Target, a helix-turn-helix protein from Paraburkholderia megapolitana (possibly one domain of it): MSYQELISKALKGRSVNSVAKILGIPQPSLDRYVKGTQIPNYDVAFRMAEEAGVPPGEAFKMLADEAKRRKEEGQKPSFSRCSK

Starting design, a 93-residue minibinder: ESDYERFRRIKRRLSRREQFEMLILGRLELVPDRAHPDLRRAKRLIREGRASLRELRRAEALLQDYFARTDVDADALQAAFVRAGEFIERRRQ

Backbone model:
């Protein structure tokens, strides 16, 4: 399962605004995760995994793999800050 | 019972802070002690129940960097989360 599939499973065709409220994060942050311009921190990723019904071990590996893939492609991955 | 089902059962008994500790501690168990002295210190503080929220956030950032350059097995992570959660429950006692 890829990072983008994790995001899709967490959204399940619902609006970004409604899912952001469920996850307890700002809508602009979720917009960035959906667009792929920023990788969520592990707290947010855990909440996404809960919403998607995905085991957190798989979700965290997906994030780690995505971060590594971006590094290997010469991208500098930008993780969101762990906030309150 | 799978590690995921066991994880979910443990998670329901933990506070939100303890869930954060569980996810950090589980990953720390897969990091060699020699990899980073600040991670080794964080593991000790979490196991002793003395890690502040600031220390947890710092450990999270270091773990994100570590696993962005180090492969990990998803099943090993899931099992490590279960072990960490069981430890945190015992720590209460």

The site was mostly helical, with a nonpolar surface formed by target Tyr42, Phe46, Pro55, Pro56, Gly57 and Phe60, bordered by charged residues including Asp43, Arg47, Glu50, Lys61 and Lys68. Binder helices 1 and 2 met target Phe46, helix 4 lay against target Tyr42, and the following loop and helix 5 covered the target from Pro56 to Lys61. All structures and binding outcomes here were computed, and none was measured. Each trial made substitutions in the current lead, initially the starting binder.

Trial 1 made Leu77→Met + Phe81→Tyr in helix 5. Leu77 had rested on target Gly57 and Phe60, and Phe81 on target Pro56 and Phe60. The pair was predicted to disfavor binding and was dropped. Met77 kept both contacts, while Tyr81 traded target Phe60 for Gly57. A hydroxyl may suit this nonpolar patch poorly, although neither substitution was tested alone.

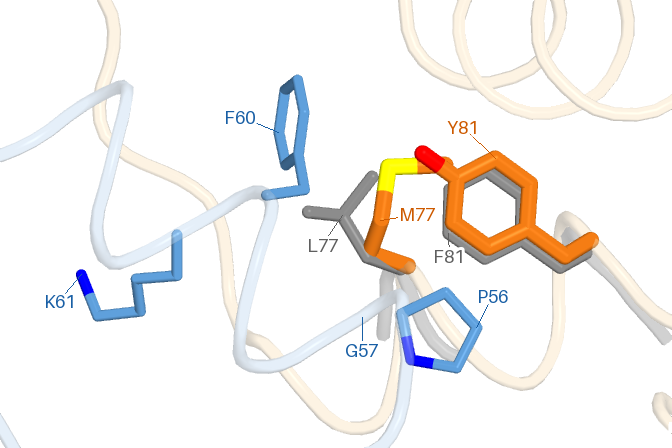
Leu77→Met + Phe81→Tyr near target Pro56, Gly57 and Phe60, with old side chains gray, new ones orange and target residues blue. Only one of the repeated predictions is pictured each time, with dashes for its possible hydrogen bonds; the description keeps to bonds found in a majority of the models.

Trial 2 made Arg27→Leu + Val72→Phe. Arg27, in helix 2, had lain against target Tyr42 and Phe60; Val72, in the loop, had touched target Lys61 and hydrogen-bonded to it through the backbone. Binding was expected to be stronger, and the variant became the current lead. Leu27 kept both aromatic partners, while Phe72 kept Lys61 and also reached target Phe60 and Ala64. Removing a charge beside aromatic rings and covering more nonpolar surface could each have helped.

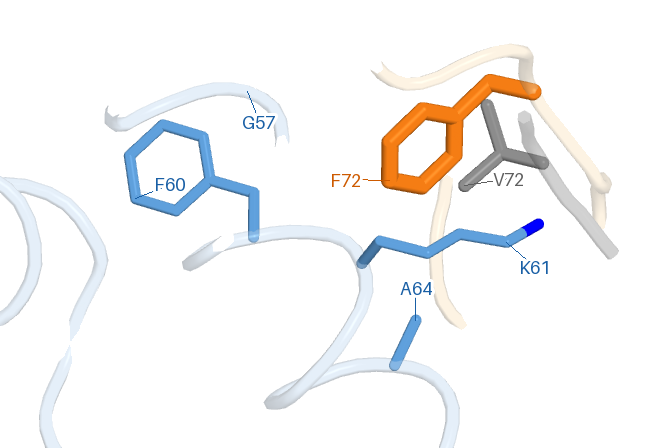
Val72→Phe beside target Gly57, Phe60, Lys61 and Ala64.

Trial 3 made Ile24→Tyr at a helix 2 position with no consistent target contact. The modelled complex was more stable, and the substitution was carried forward. Tyr24 only grazed target Tyr42 and Cys82, but binder Glu60 and Leu63 now settled against that tyrosine. Binder Arg57 lost both a salt bridge to target Asp43 and its proximity to target Arg47. The benefit may have come indirectly, through the seating of helix 4.

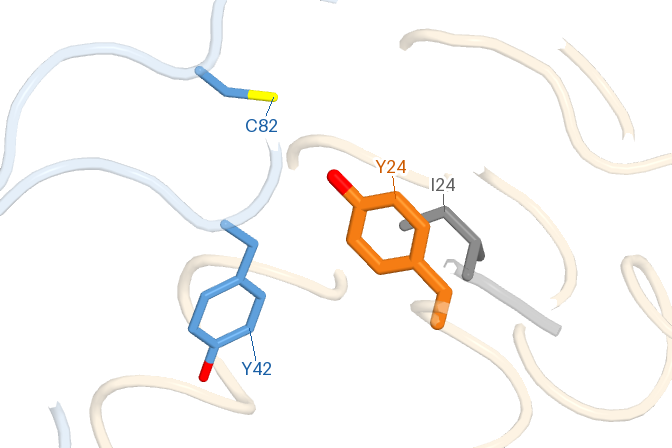
Ile24→Tyr beside target Tyr42 and Cys82.

Trial 4 made Arg16→Met in helix 2, where the arginine had sat near the like charges of target Arg47 and Lys84. The computed verdict was inconsequential, so Arg16 stayed. Met16 found no lasting partner, suggesting that any repulsion it relieved had cost little.

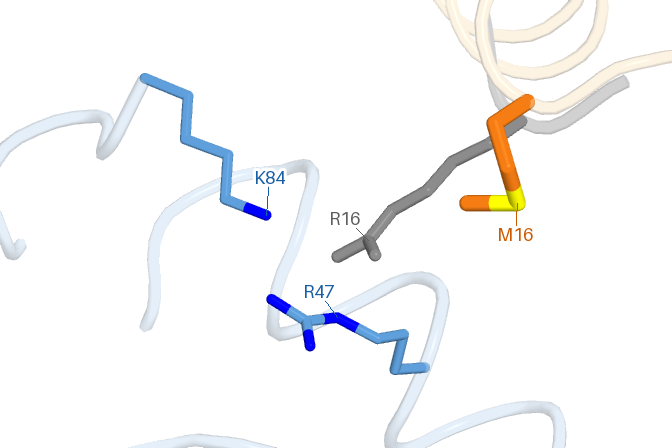
Arg16→Met with target Arg47 and Lys84.

Trial 5 made Leu45→Ala + Ala74→Pro. Leu45, in helix 3, had been outside the interface, while Ala74, in helix 5, had touched target Glu58 and Lys61. Introducing the pair left predicted affinity about the same, and neither was kept. Ala45 stayed out of contact, Pro74 met the same two residues, and binder Asp75 came near the like charge of target Glu58. Either compact side chain appeared to fit position 74.

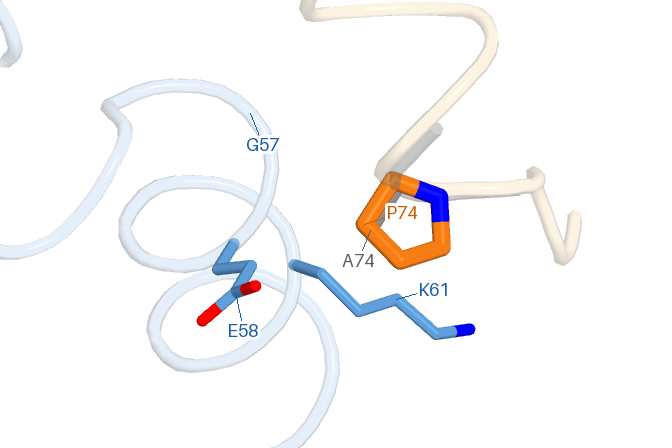
Ala74→Pro beside target Gly57, Glu58 and Lys61.

Trial 6 made Leu53→Met in helix 4, where leucine had leaned on target Lys84. Its predicted influence on binding was neutral, and the current lead stood. Methionine made the same contact, probably because either nonpolar chain could lie along the target's terminal lysine.

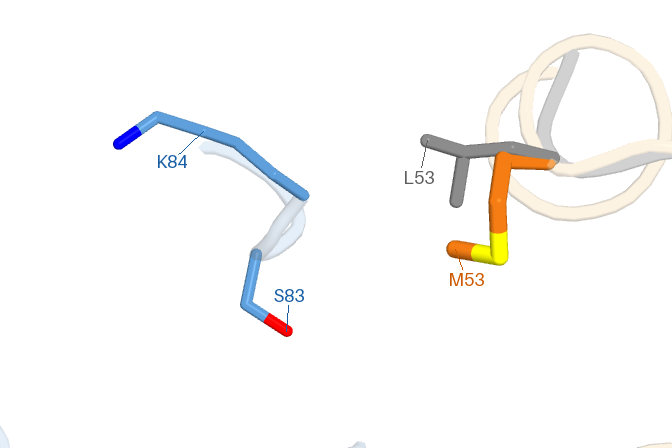
Leu53→Met beside target Ser83 and Lys84.

Trial 7 made Phe67→Leu in helix 4, where the ring had brushed target Tyr42 and Ala64. Binding was expected to be on par with the current lead, which was retained. Leu67 brushed the same residues, though binder Leu77 lost target Phe60. Such light contact apparently did not require an aromatic ring.

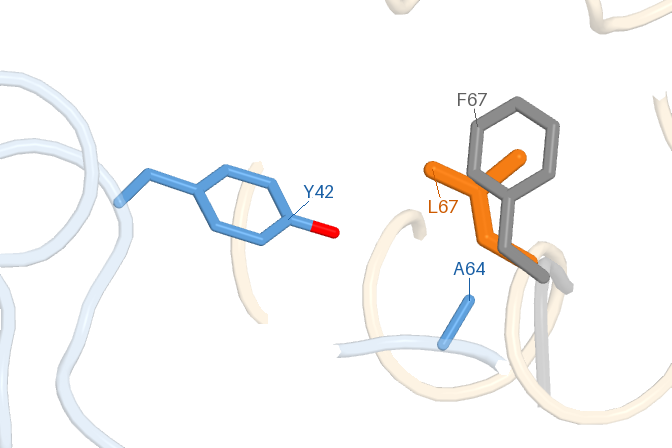
Phe67→Leu with target Tyr42 and Ala64.

Trial 8 made Met22→Ser + Phe72→Asp. Met22, in helix 2, had skimmed target Phe46; Phe72 had covered target Lys61 and Ala64. The complex was predicted to be far less stable, and the pair was discarded. The binder could not be placed reliably, so new contacts could not be read. A carboxylate on nonpolar surface was a plausible cause, but losing methionine may also have mattered.

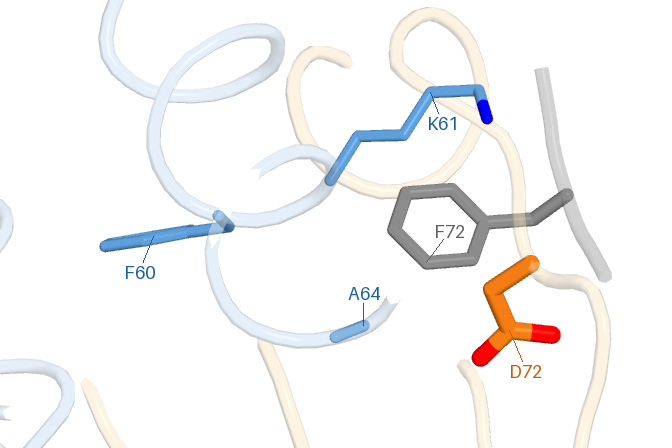
Phe72→Asp with target Phe60, Lys61 and Ala64.

Trial 9 made Phe7→Val + Phe72→Trp. Phe7, in helix 1, had spanned target Phe46 and Pro56, and Phe72 had met target Lys61 and Ala64. The computed verdict was detrimental, so both phenylalanines stayed. Val7 kept its partners, Trp72 touched target Phe60 in place of Ala64, and binder Arg8 and Arg12 gained salt bridges to target Glu50. Valine may have buried too little surface, or tryptophan may have been too bulky.

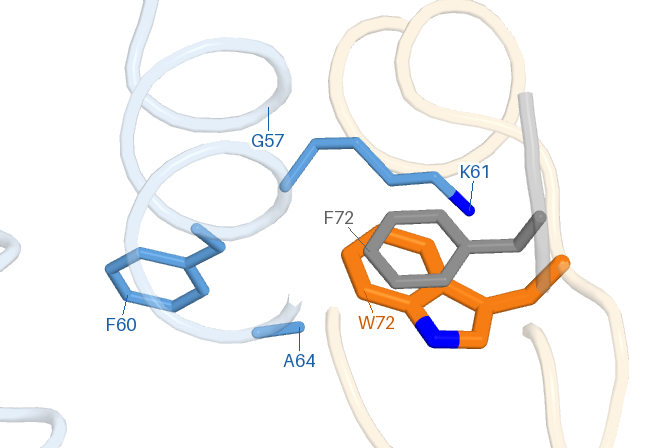
Phe72→Trp beside target Gly57, Phe60, Lys61 and Ala64.

Trial 10 made Phe67→Asp + Gln78→Val. Phe67 had lightly touched target Tyr42 and Ala64; Gln78, in helix 5, had rested on target Pro56 and hydrogen-bonded to the target backbone at Gly57. The pair lowered predicted affinity and was dropped. The binder shifted, Asp67 had no persistent contact, and Val78 kept Pro56 without the hydrogen bond, which its side chain cannot form. Either that loss or the new charge could have been responsible.

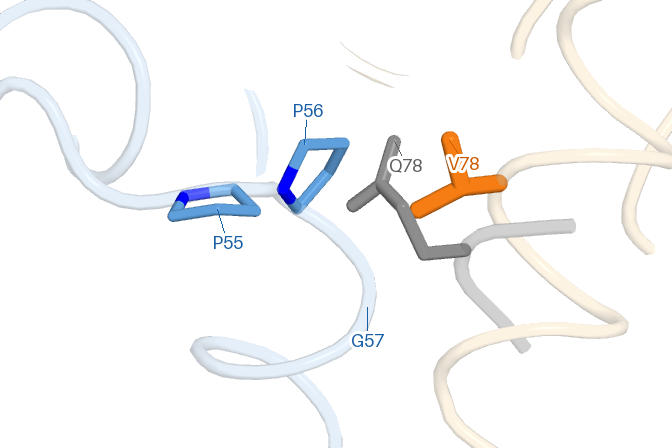
Gln78→Val beside target Pro55, Pro56 and Gly57.

Trial 11 made Arg16→Tyr + Leu53→Phe. Arg16 had been near target Arg47 and Lys84, and Leu53 had touched that lysine. The modelled effect on binding was neutral, and neither was adopted. Neither ring engaged the target steadily, which suggested that the Lys84 contact was dispensable.

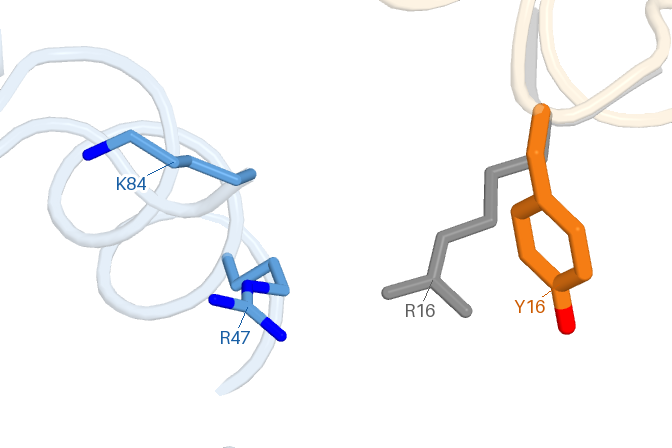
Arg16→Tyr with target Arg47 and Lys84.

Trial 12 made Leu53→Phe + Leu77→Lys. Leu53 had contacted target Lys84, and Leu77 target Gly57 and Phe60. Expected binding was far weaker than that of the current lead, which stood. Neither new residue held a contact; binder Leu23 also lost target Tyr42 and Phe60, and binder Phe72 lost its backbone hydrogen bond. Since Phe53 had been tolerated in trial 11, the likelier cause was lysine's charge facing a nonpolar patch.

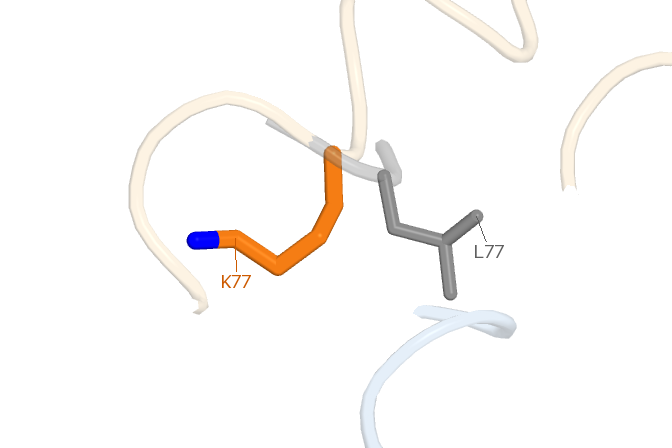
Leu77→Lys, with the old binder laid onto the new pose and no target residue near enough to draw.

Trial 13 made Leu23→Phe + Arg69→Trp. Leu23, in helix 2, had nestled among target Tyr42, Phe46 and Phe60, while Arg69, in helix 4, had been near target Lys71. The modelled complex was less stable, and the pair was set aside. Phe23 lost Tyr42, and Trp69 lay against Lys71. The aromatic cluster may accommodate leucine better than another rigid ring, though the two effects were not separated.

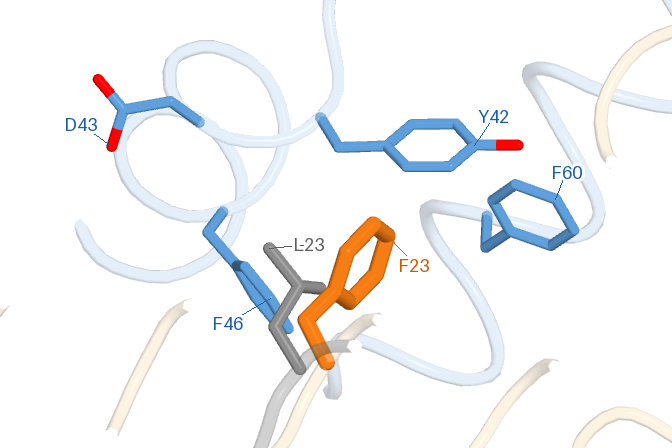
Leu23→Phe among target Tyr42, Asp43, Phe46 and Phe60.

Trial 14 made Leu63→Phe + Arg69→Asp in helix 4. Leu63 had rested on target Tyr42, and Arg69 had faced the like charge of target Lys71. The predicted verdict was detrimental, and neither was kept. Asp69 formed a salt bridge with Lys71 and Phe63 still touched Tyr42, but binder Gln64 lost its backbone hydrogen bond to that tyrosine. Extra bulk at position 63 may have outweighed the new charge pair.

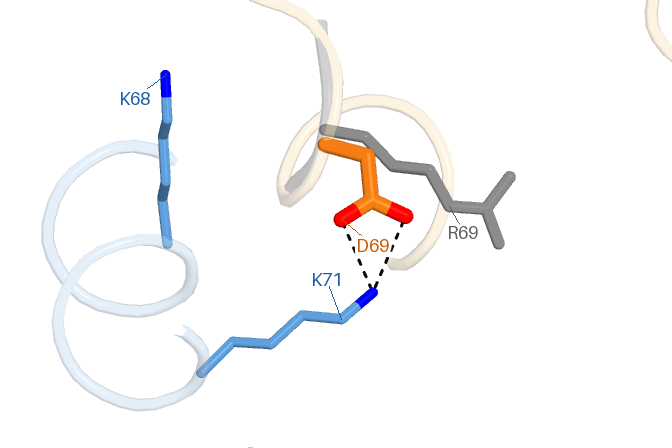
Arg69→Asp with target Lys68 and Lys71.

Trial 15 made Lys11→Ala + Glu60→Asp. Lys11, in helix 1, had touched target Phe46 and formed a salt bridge with target Glu50; Glu60, in helix 4, had contacted target Tyr42 and hydrogen-bonded to its backbone. The pair raised predicted affinity and entered the current lead. Asp60 touched target Asn41 and Tyr42 and bonded to the target backbone at both Tyr42 and Asp43. Ala11 left the interface, but binder Arg16 took over both of the lysine's contacts, and binder Phe20 reached target Phe46. The shorter carboxylate may cap the start of the target helix more snugly, although the rearrangement around Phe46 could equally have contributed.

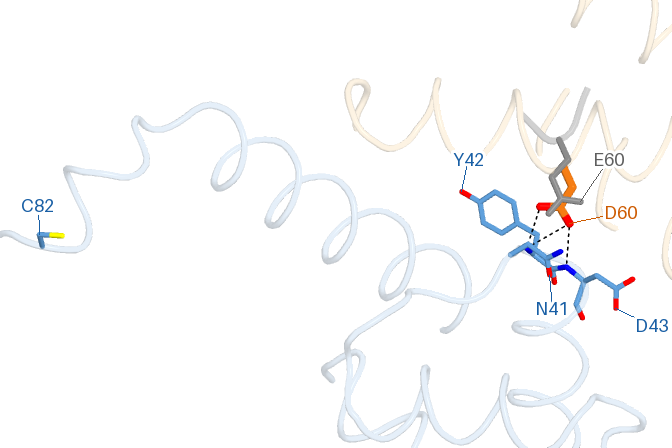
Glu60→Asp beside target Asn41, Tyr42 and Asp43.

Trial 16 made Tyr4→Arg + Phe67→Ala. Tyr4, in helix 1, had covered target Pro55 and Pro56, and Phe67 had grazed target Tyr42 and Ala64. The pair was predicted to disfavor binding strongly and was discarded. Arg4 kept Pro55 and bonded to the backbone of target Gly53 but lost Pro56, while Ala67 touched only Ala64. Aromatic rings stack well on prolines, so losing Tyr4 may have been costly, as may shrinking position 67.

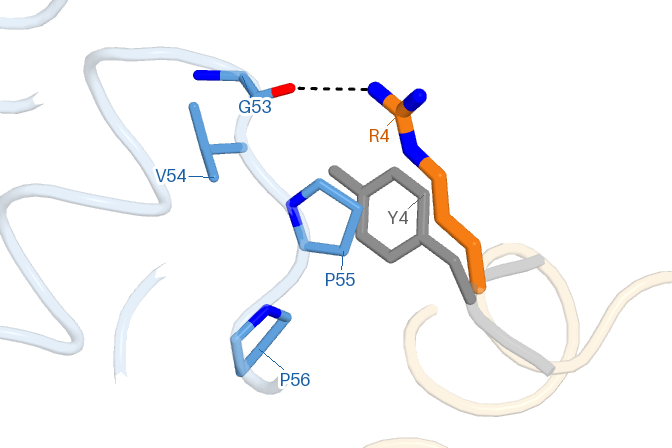
Tyr4→Arg beside target Gly53, Val54, Pro55 and Pro56.

Trial 17 made Leu63→Tyr, replacing the helix 4 leucine that lay against target Tyr42. Binding was expected to be far weaker, and leucine was retained. Tyr63 still touched Tyr42, and binder Gln64 gained target Phe79, so the contacts did not explain the drop. Together with trial 14, it suggested that an aromatic ring fits poorly here.

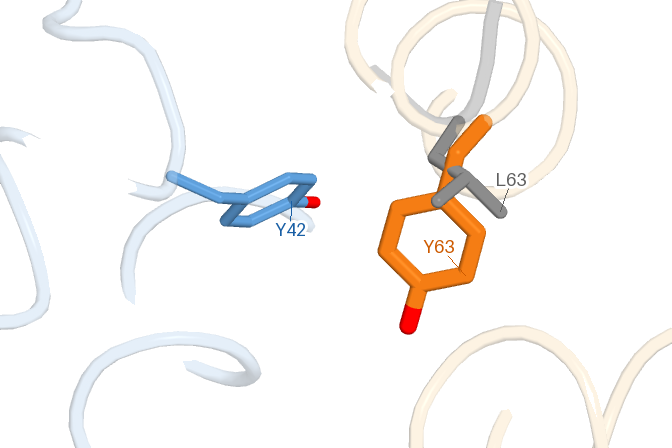
Leu63→Tyr beside target Tyr42.

The best design was the lead from trial 15, carrying Lys11→Ala + Ile24→Tyr + Arg27→Leu + Glu60→Asp + Val72→Phe. It was predicted to bind far better than the start, with a confidently modelled interface.

Final sequence: ESDYERFRRIARRLSRREQFEMLYLGLLELVPDRAHPDLRRAKRLIREGRASLRELRRADALLQDYFARTDFDADALQAAFVRAGEFIERRRQ

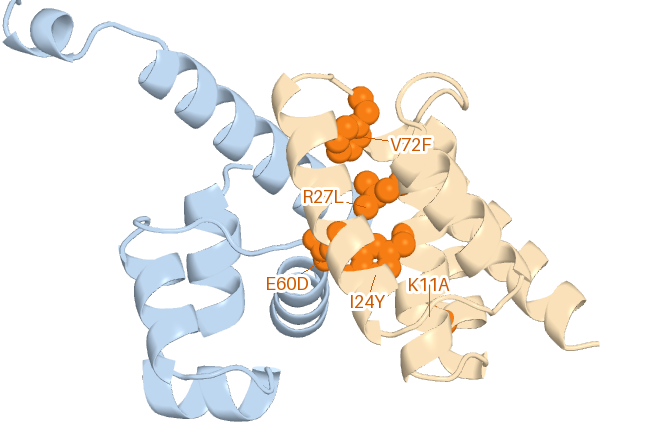
The whole final complex, with the target pale blue, the binder pale orange and side chains that differ from the start as orange spheres.

The predictions favored a binder that covered the target's nonpolar surface with side chains of suitable size. Aromatic Tyr4, Phe7 and Phe81 surrounded target Pro56, Phe20 met target Phe46, and Phe72 covered target Lys61 and Ala64. Leucines at binder positions 23, 27 and 77 met target Phe60, and Leu63 met target Tyr42. The favored polar groups were binder Asp60 and Gln78, bonded to the target backbone, alongside salt bridges from binder Arg16 and Asp71 to target Glu50 and Lys68. Binder Tyr24 was the only gain isolated by a single substitution.

The predictions argued most directly against tyrosine at binder position 63. Paired substitutions also cautioned against charge at 4, 67, 72 or 77, larger rings at 23 or 72, and valine at 7 or 78. Relieving like charges or adding salt bridges at the rim did not suffice to improve predicted binding.